# Side-chain swaps in a minibinder against a bacterial serpin

The target is a bacterial proteinase inhibitor I4 serpin, possibly a single domain of it.

Target sequence: MFIILFWSLFLFTAVRAGEDTPAFPPAGEGAVRFVLPLPSQDDESLFKLELIVGKTVRIDAQNNYSFAGKIEKEQTNGRDSTLYRVTRFGPMTGTLMAVDPDTPLVDRFVTLGGDPFFIRYNSRMPVVIYVPEGAEVRYRLWSAGPEIRMAEEG

Starting minibinder sequence: SETHLVIFDLDEEMNEESARKEAKEYAKALKEKGIDIDFKAEKGKDQDGKPTLSFSGIPKNEQ

A model of the two together, with the target as the first chain:
């Protein structure tokens, strides 16, 4: 039996919190809390987690869109009580090629713009993120190959 | 040429005045990158019938 290591973009249904704790308060009005437990890994330094926040909108399939806004890291009771927050989505931005008015609209997951948001992989702590109601939280696991190679002098 | 588009969903936290202010900040940030656009505002509605304010335009140097 072979176990093929396959990295892929996984689309999960949202993981919702079942309990509130002093370090992870309930979401306020207009927000929801997501709690993502991370499986233990043999060498967690080889991994990092990309958090991906967005909304599904009906829009053309031809142009690229993103939301303004950002994921912010918040510390509670020291570094081991980290949580993340998107306070609000900004406007949806894009650059358009001319689109025929009869172009069909499709459901698209439009994400926050800017650089990918990476966090250290640490299975000892869940990933806790608060987002506006109606937002979706997705994630992608990044893994490094174990081989470190030497650069050649130029 | 490409049309730049910025779409605000209007609600209790984002009214027209706030959206116009944020659009000006967006235009300023673009101009600092050499992209100079006179945005035109247009009112609309999203897929759920909620009001929107959209700003669009083409960079002046690409006309």

Every structure and binding effect described here is computed, and none has been measured.

## The binder's first strand and the loop before it

The starting design serves as the template, on which each variant is built and against which it is judged. Its Ile7, in the first strand, makes a backbone-to-backbone hydrogen bond with target Met92. How would p.Ile7Thr change the interaction?

Prediction: It would weaken it, so the template stays. The variant has no reliable modelled pose. Threonine has the same backbone groups, so the cause may lie in its shorter side chain, though the contacts do not show how.

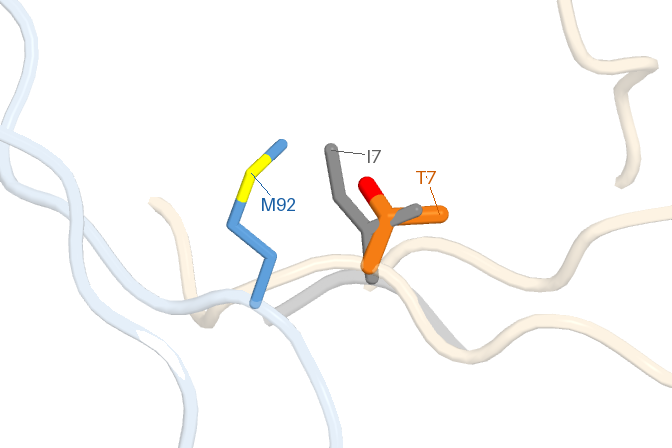
The p.Ile7Thr variant laid onto the template's pose near Met92, with the old side chain gray, the new one orange and target residues blue. These views use one predicted model apiece and draw its polar contacts as dashes; the text goes by what most predictions agree on, which may be fewer bonds.

Binder Glu2, in the opening loop, hydrogen-bonds to target Thr95 and rests against it. Is p.Glu2Arg enhancing, neutral or detrimental for affinity?

Prediction: Enhancing, and this variant becomes the template. Arg2 lies against both Thr95 and Leu96 of the target, suggesting that its long side chain covers more surface. The gain comes even though binder Gln47 loses its contact with target Val57 and its hydrogen bond to the Arg58 backbone.

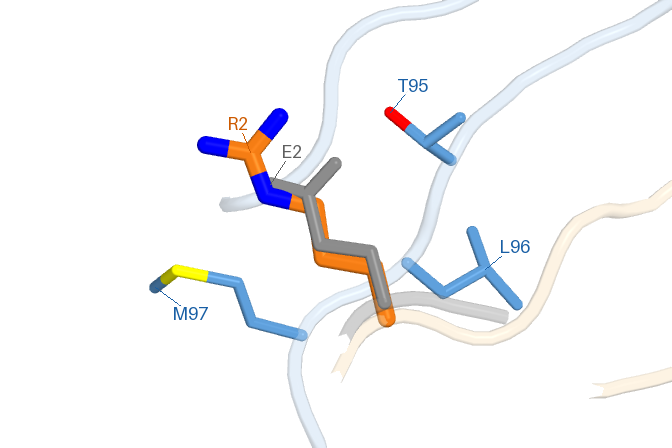
The p.Glu2Arg swap with target Thr95, Leu96 and Met97.

Binder Leu5, in the strand, pairs its backbone with target Gly94 and leans on Leu96. Does p.Leu5His give a binder at least as good as the template?

Prediction: No, it falls far short and is dropped. No dependable pose emerges. A flat, polar ring is probably a poor substitute for leucine beside the target's hydrophobic Leu96.

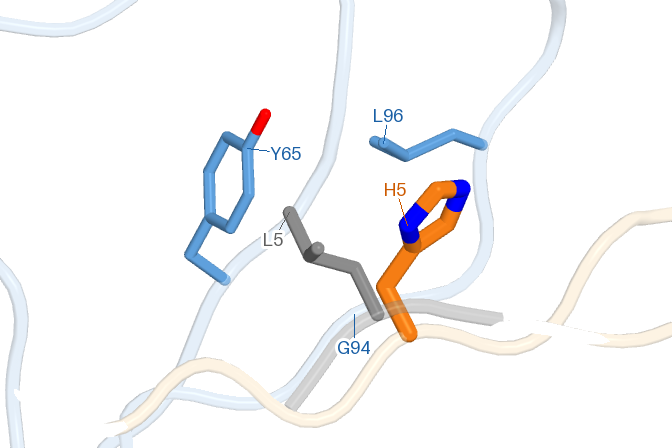
The p.Leu5His swap with target Tyr65, Gly94 and Leu96.

## The binder's first helix and the loop leading to it

Glu22, in the binder's first helix, forms a salt bridge with target Arg88 in the starting design, but in the current template it only grazes Pro91. Would p.Glu22Phe count as affinity maturation?

Prediction: No, it erodes affinity sharply, and Glu22 stays. The variant cannot be placed on the target with confidence. Phenylalanine rules out any charge pairing with Arg88, which may matter, although the template's slight contact does not explain so large a loss.

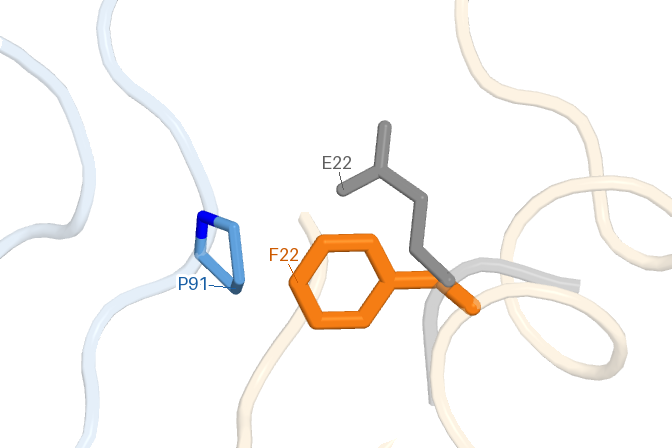
The p.Glu22Phe swap with target Pro91.

Binder Glu13 sits in a loop and has no lasting contact with the target. Does p.Glu13Tyr improve the fit at the interface?

Prediction: No, binding is about the same, and the swap is not kept. Tyr13 settles against target Arg88, and binder Gln47 regains its hydrogen bond to the Arg58 backbone. These added contacts apparently contribute little overall.

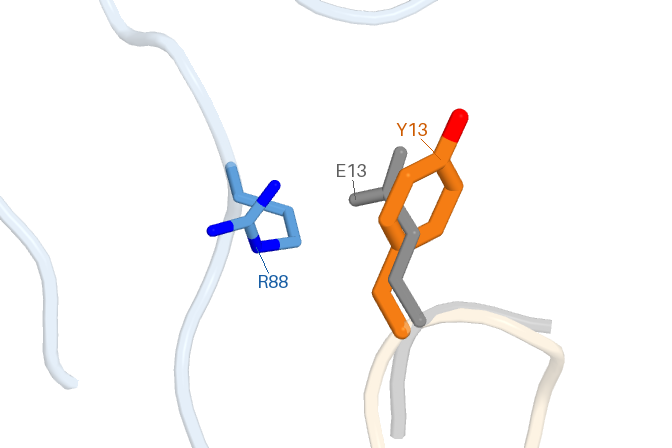
The p.Glu13Tyr swap with target Arg88.

## Along the strand and its flanking loops

Binder Phe8, in the strand, rests on target Pro91. What would p.Phe8Leu do to the interaction?

Prediction: It would weaken it greatly, so Phe8 remains. The modelled placement becomes uncertain. Aromatic rings stack well against proline, and leucine, though hydrophobic, probably cannot reproduce the fit of this ring.

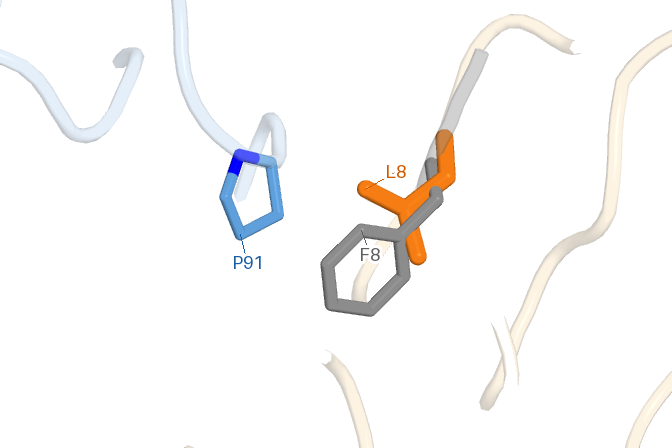
The p.Phe8Leu swap with target Pro91.

Binder Val6, also in the strand, nestles against target Pro91 and Thr93. Should p.Val6Arg be classed as enhancing, neutral or detrimental?

Prediction: Strongly detrimental, and the template is unchanged. No trustworthy pose is found. Valine is compact and well suited to strands, whereas a long, charged arginine may be hard to accommodate against these uncharged target residues.

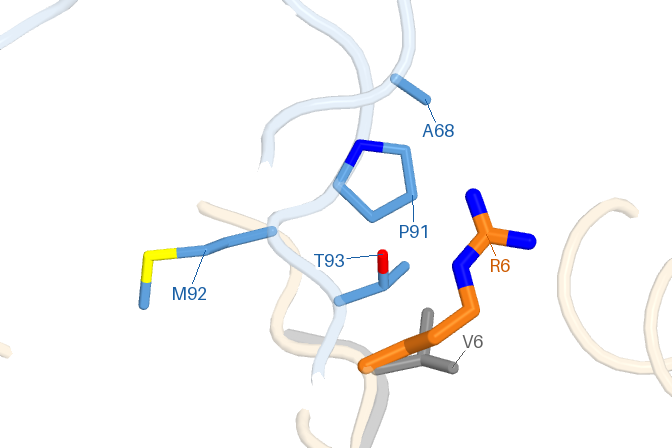
The p.Val6Arg variant laid onto the template's pose, with target Ala68, Pro91, Met92 and Thr93.

Binder Leu5 still has its backbone bond to target Gly94 and its contact with Leu96. Does p.Leu5Gln match or beat the template?

Prediction: No, it falls well below and is set aside. Gln5 keeps both the backbone bond and the Leu96 contact, so the contacts alone do not explain the loss. As with histidine, a polar group probably makes a poorer neighbor for Leu96.

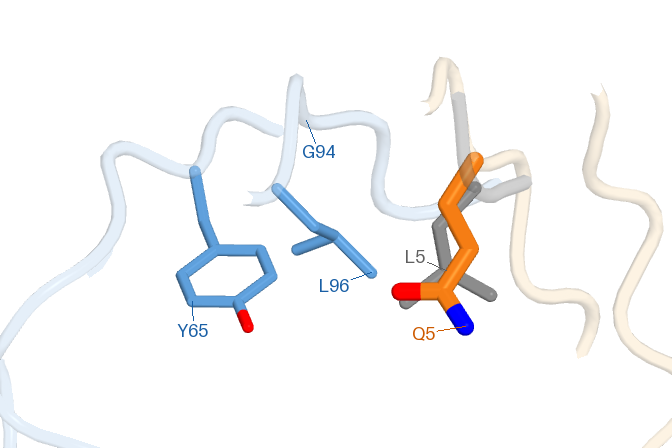
The p.Leu5Gln swap with target Tyr65, Gly94 and Leu96.

Binder Arg2 stretches from the opening loop across target Thr95 and Leu96. Is p.Arg2Gly an affinity-maturing change?

Prediction: No, affinity drops steeply, and Arg2 is retained. Gly2 merely brushes Leu96. Glycine offers no side chain, glutamate reaches Thr95, and arginine reaches both residues, a pattern suggesting that this position rewards surface coverage.

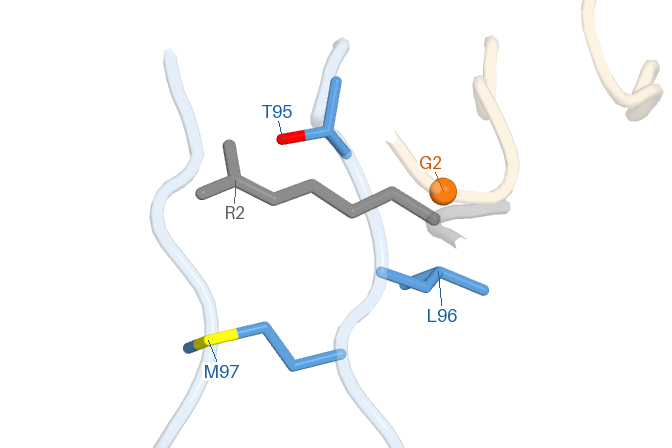
The p.Arg2Gly swap with target Thr95, Leu96 and Met97.

Binder Asp11, in the loop after the strand, makes no persistent contact with the target. Does p.Asp11Phe make the two surfaces more complementary?

Prediction: No, binding becomes much worse, and Asp11 stays. The variant lacks a convincing pose, which the contacts leave unexplained. Aspartate often stabilizes turns, so one possibility is that it helps shape the binder's own loop.

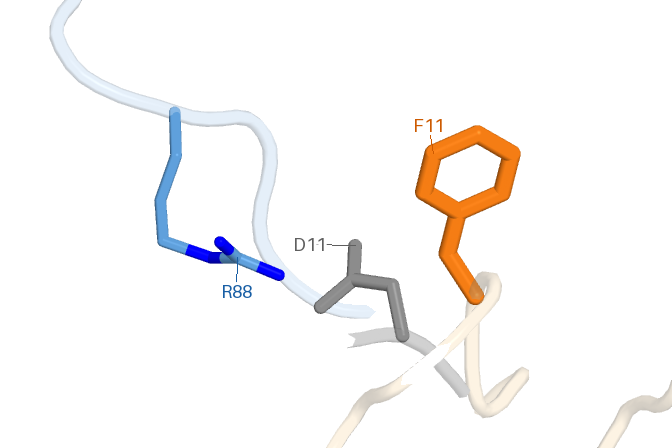
The p.Asp11Phe variant laid onto the template's pose, with target Arg88.

Back in the strand, binder Phe8 lies against target Pro91. How would p.Phe8Trp affect the interaction?

Prediction: It would weaken it severely, and the swap is discarded. Again there is no reliable pose. Since both the smaller leucine and the larger tryptophan fare badly, the site seems to need phenylalanine's particular size and shape.

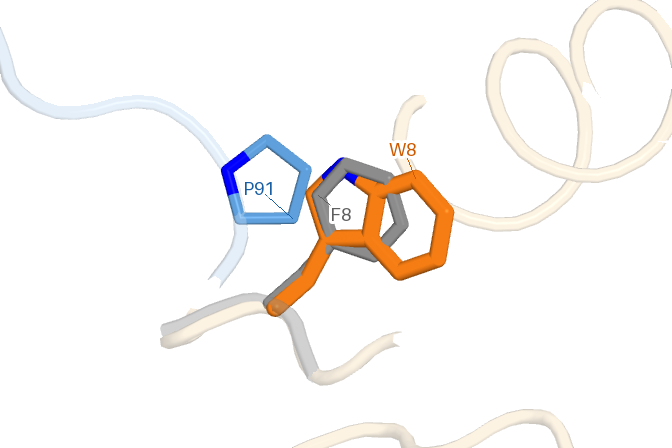
The p.Phe8Trp swap with target Pro91.

## The pairing between binder and target strands

Binder Ile7 joins the strand to target Met92 through a backbone hydrogen bond. Is the effect of p.Ile7Lys enhancing, neutral or detrimental?

Prediction: Strongly enhancing, and this variant, which also carries Arg2, becomes the template. Lys7 keeps the same backbone bond, and the new contacts appear elsewhere. Binder Arg2 hydrogen-bonds to the target's Thr95 backbone, binder Leu5 reaches target Tyr65, and binder Gln47 hydrogen-bonds to the target's Thr56 backbone.

The benefit therefore looks indirect, perhaps from a better seating of the whole strand. Polarity alone cannot account for it, because threonine here is predicted to weaken binding. Lysine's length or charge may be what counts.

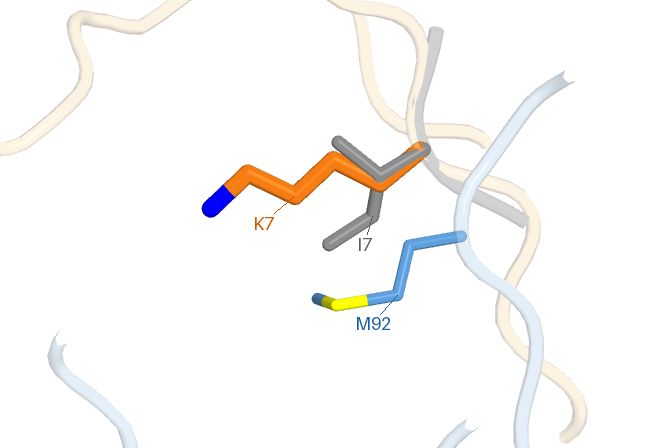
The p.Ile7Lys swap with target Met92.

Binder Asp9, further along the strand, forms a salt bridge with target Lys55. Does p.Asp9Glu meet the standard of the new template?

Prediction: Yes, it roughly matches it, but without a clear gain Asp9 stays. Glu9 makes the same salt bridge. The flexible target lysine can presumably adjust to an acidic partner of either length.

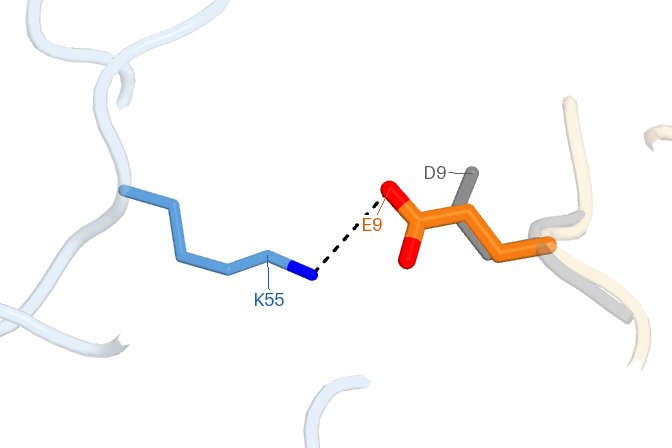
The p.Asp9Glu swap with target Lys55.

Binder Leu5 now touches target Tyr65 as well as Leu96, while its backbone pairs with Gly94. Would p.Leu5Phe mature affinity?

Prediction: No, it erodes affinity heavily, and Leu5 is kept. Phe5 preserves those contacts and also presses on target Met92, Thr93 and Gly94, but binder Arg2 loses its hydrogen bond to the Thr95 backbone. The larger ring may crowd the strand. Taken with histidine and glutamine, this suggests that the position needs both leucine's hydrophobicity and its shape.

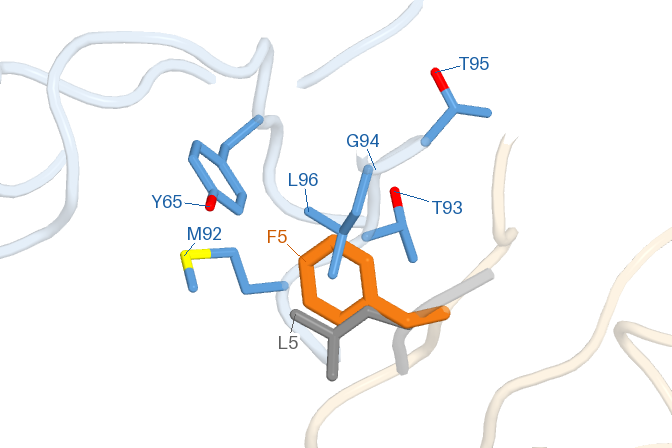
The p.Leu5Phe swap with target Tyr65, Met92, Thr93, Gly94, Thr95 and Leu96.

Binder His4, in the strand, makes only glancing contact with target Gly94 and Thr95. Does p.His4Asn improve complementarity?

Prediction: No, binding worsens greatly, so His4 remains. Asn4 touches the same residues just as lightly, but the binder shifts. Its Arg2 loses the bond to the target's Thr95 backbone, and its Leu5 leaves Tyr65. Asparagine is a poor strand former, so histidine may help hold its neighbors in position.

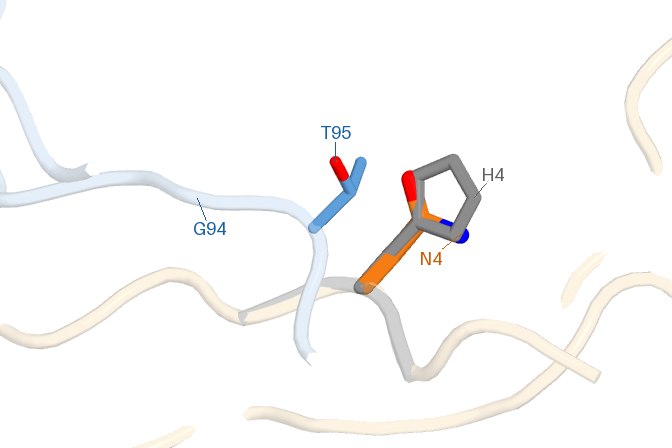
The p.His4Asn swap with target Gly94 and Thr95.

Binder Phe8 still sits on target Pro91. With Lys7 now beside it, how would p.Phe8Leu change the interaction?

Prediction: It would again weaken it greatly, and the template stands. The pose is as before too uncertain to interpret. Lys7 evidently does not make up for the missing phenyl ring.

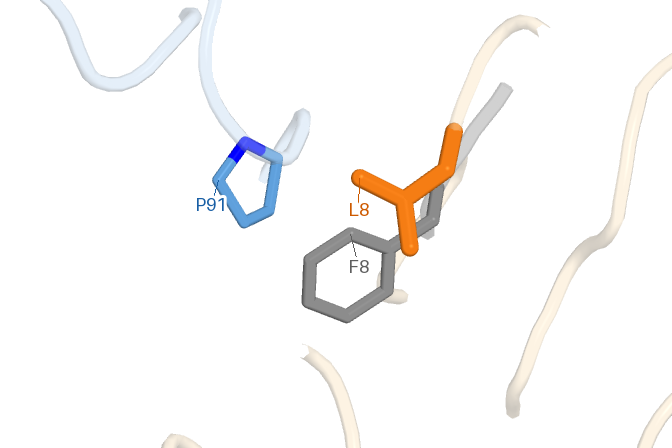
The p.Phe8Leu swap in the template carrying Lys7, with target Pro91.

## The whole interface

The best design overall carries p.Glu2Arg and p.Ile7Lys. It is predicted to bind far better than the starting design, and its interface is modelled with confidence.

Final minibinder sequence: SRTHLVKFDLDEEMNEESARKEAKEYAKALKEKGIDIDFKAEKGKDQDGKPTLSFSGIPKNEQ

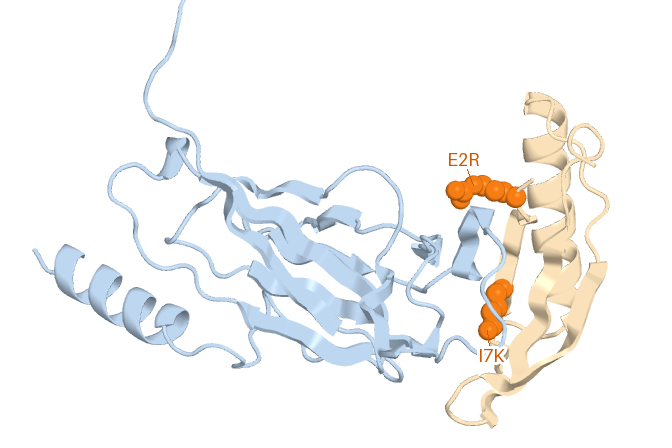
The final complex, with the target pale blue, the binder pale orange and the side chains that differ from the start as orange spheres.

The predictions favor a binder that lays a strand alongside the target's own, with the backbones of binder Thr3, Leu5 and Lys7 bonding to target Leu96, Gly94 and Met92, respectively. Among the side chains tried, they prefer leucine at binder position 5 against Tyr65 and Leu96, compact valine at 6 against Pro91 and Thr93, and phenylalanine at 8 on Pro91. They also favor lysine at 7, histidine at 4 and a long arginine at 2, which spans target Thr95, Leu96 and Met97.

Around this core, either acidic residue at binder position 9 can pair with target Lys55. In the final model, binder Glu22 forms a salt bridge with Arg88, and binder Gln47 lies against Val57 and Arg58 while bonding to the Thr56 and Arg58 backbones.

The predictions argue against polar or bulkier residues at binder position 5, arginine at 6 and a change of size at 8. They likewise disfavor glycine at 2, asparagine at 4, threonine at 7 and phenylalanine in place of the acids at 11 and 22. On this target, added contacts do not guarantee better predicted binding, and a residue that hardly touches the surface can still be costly to replace.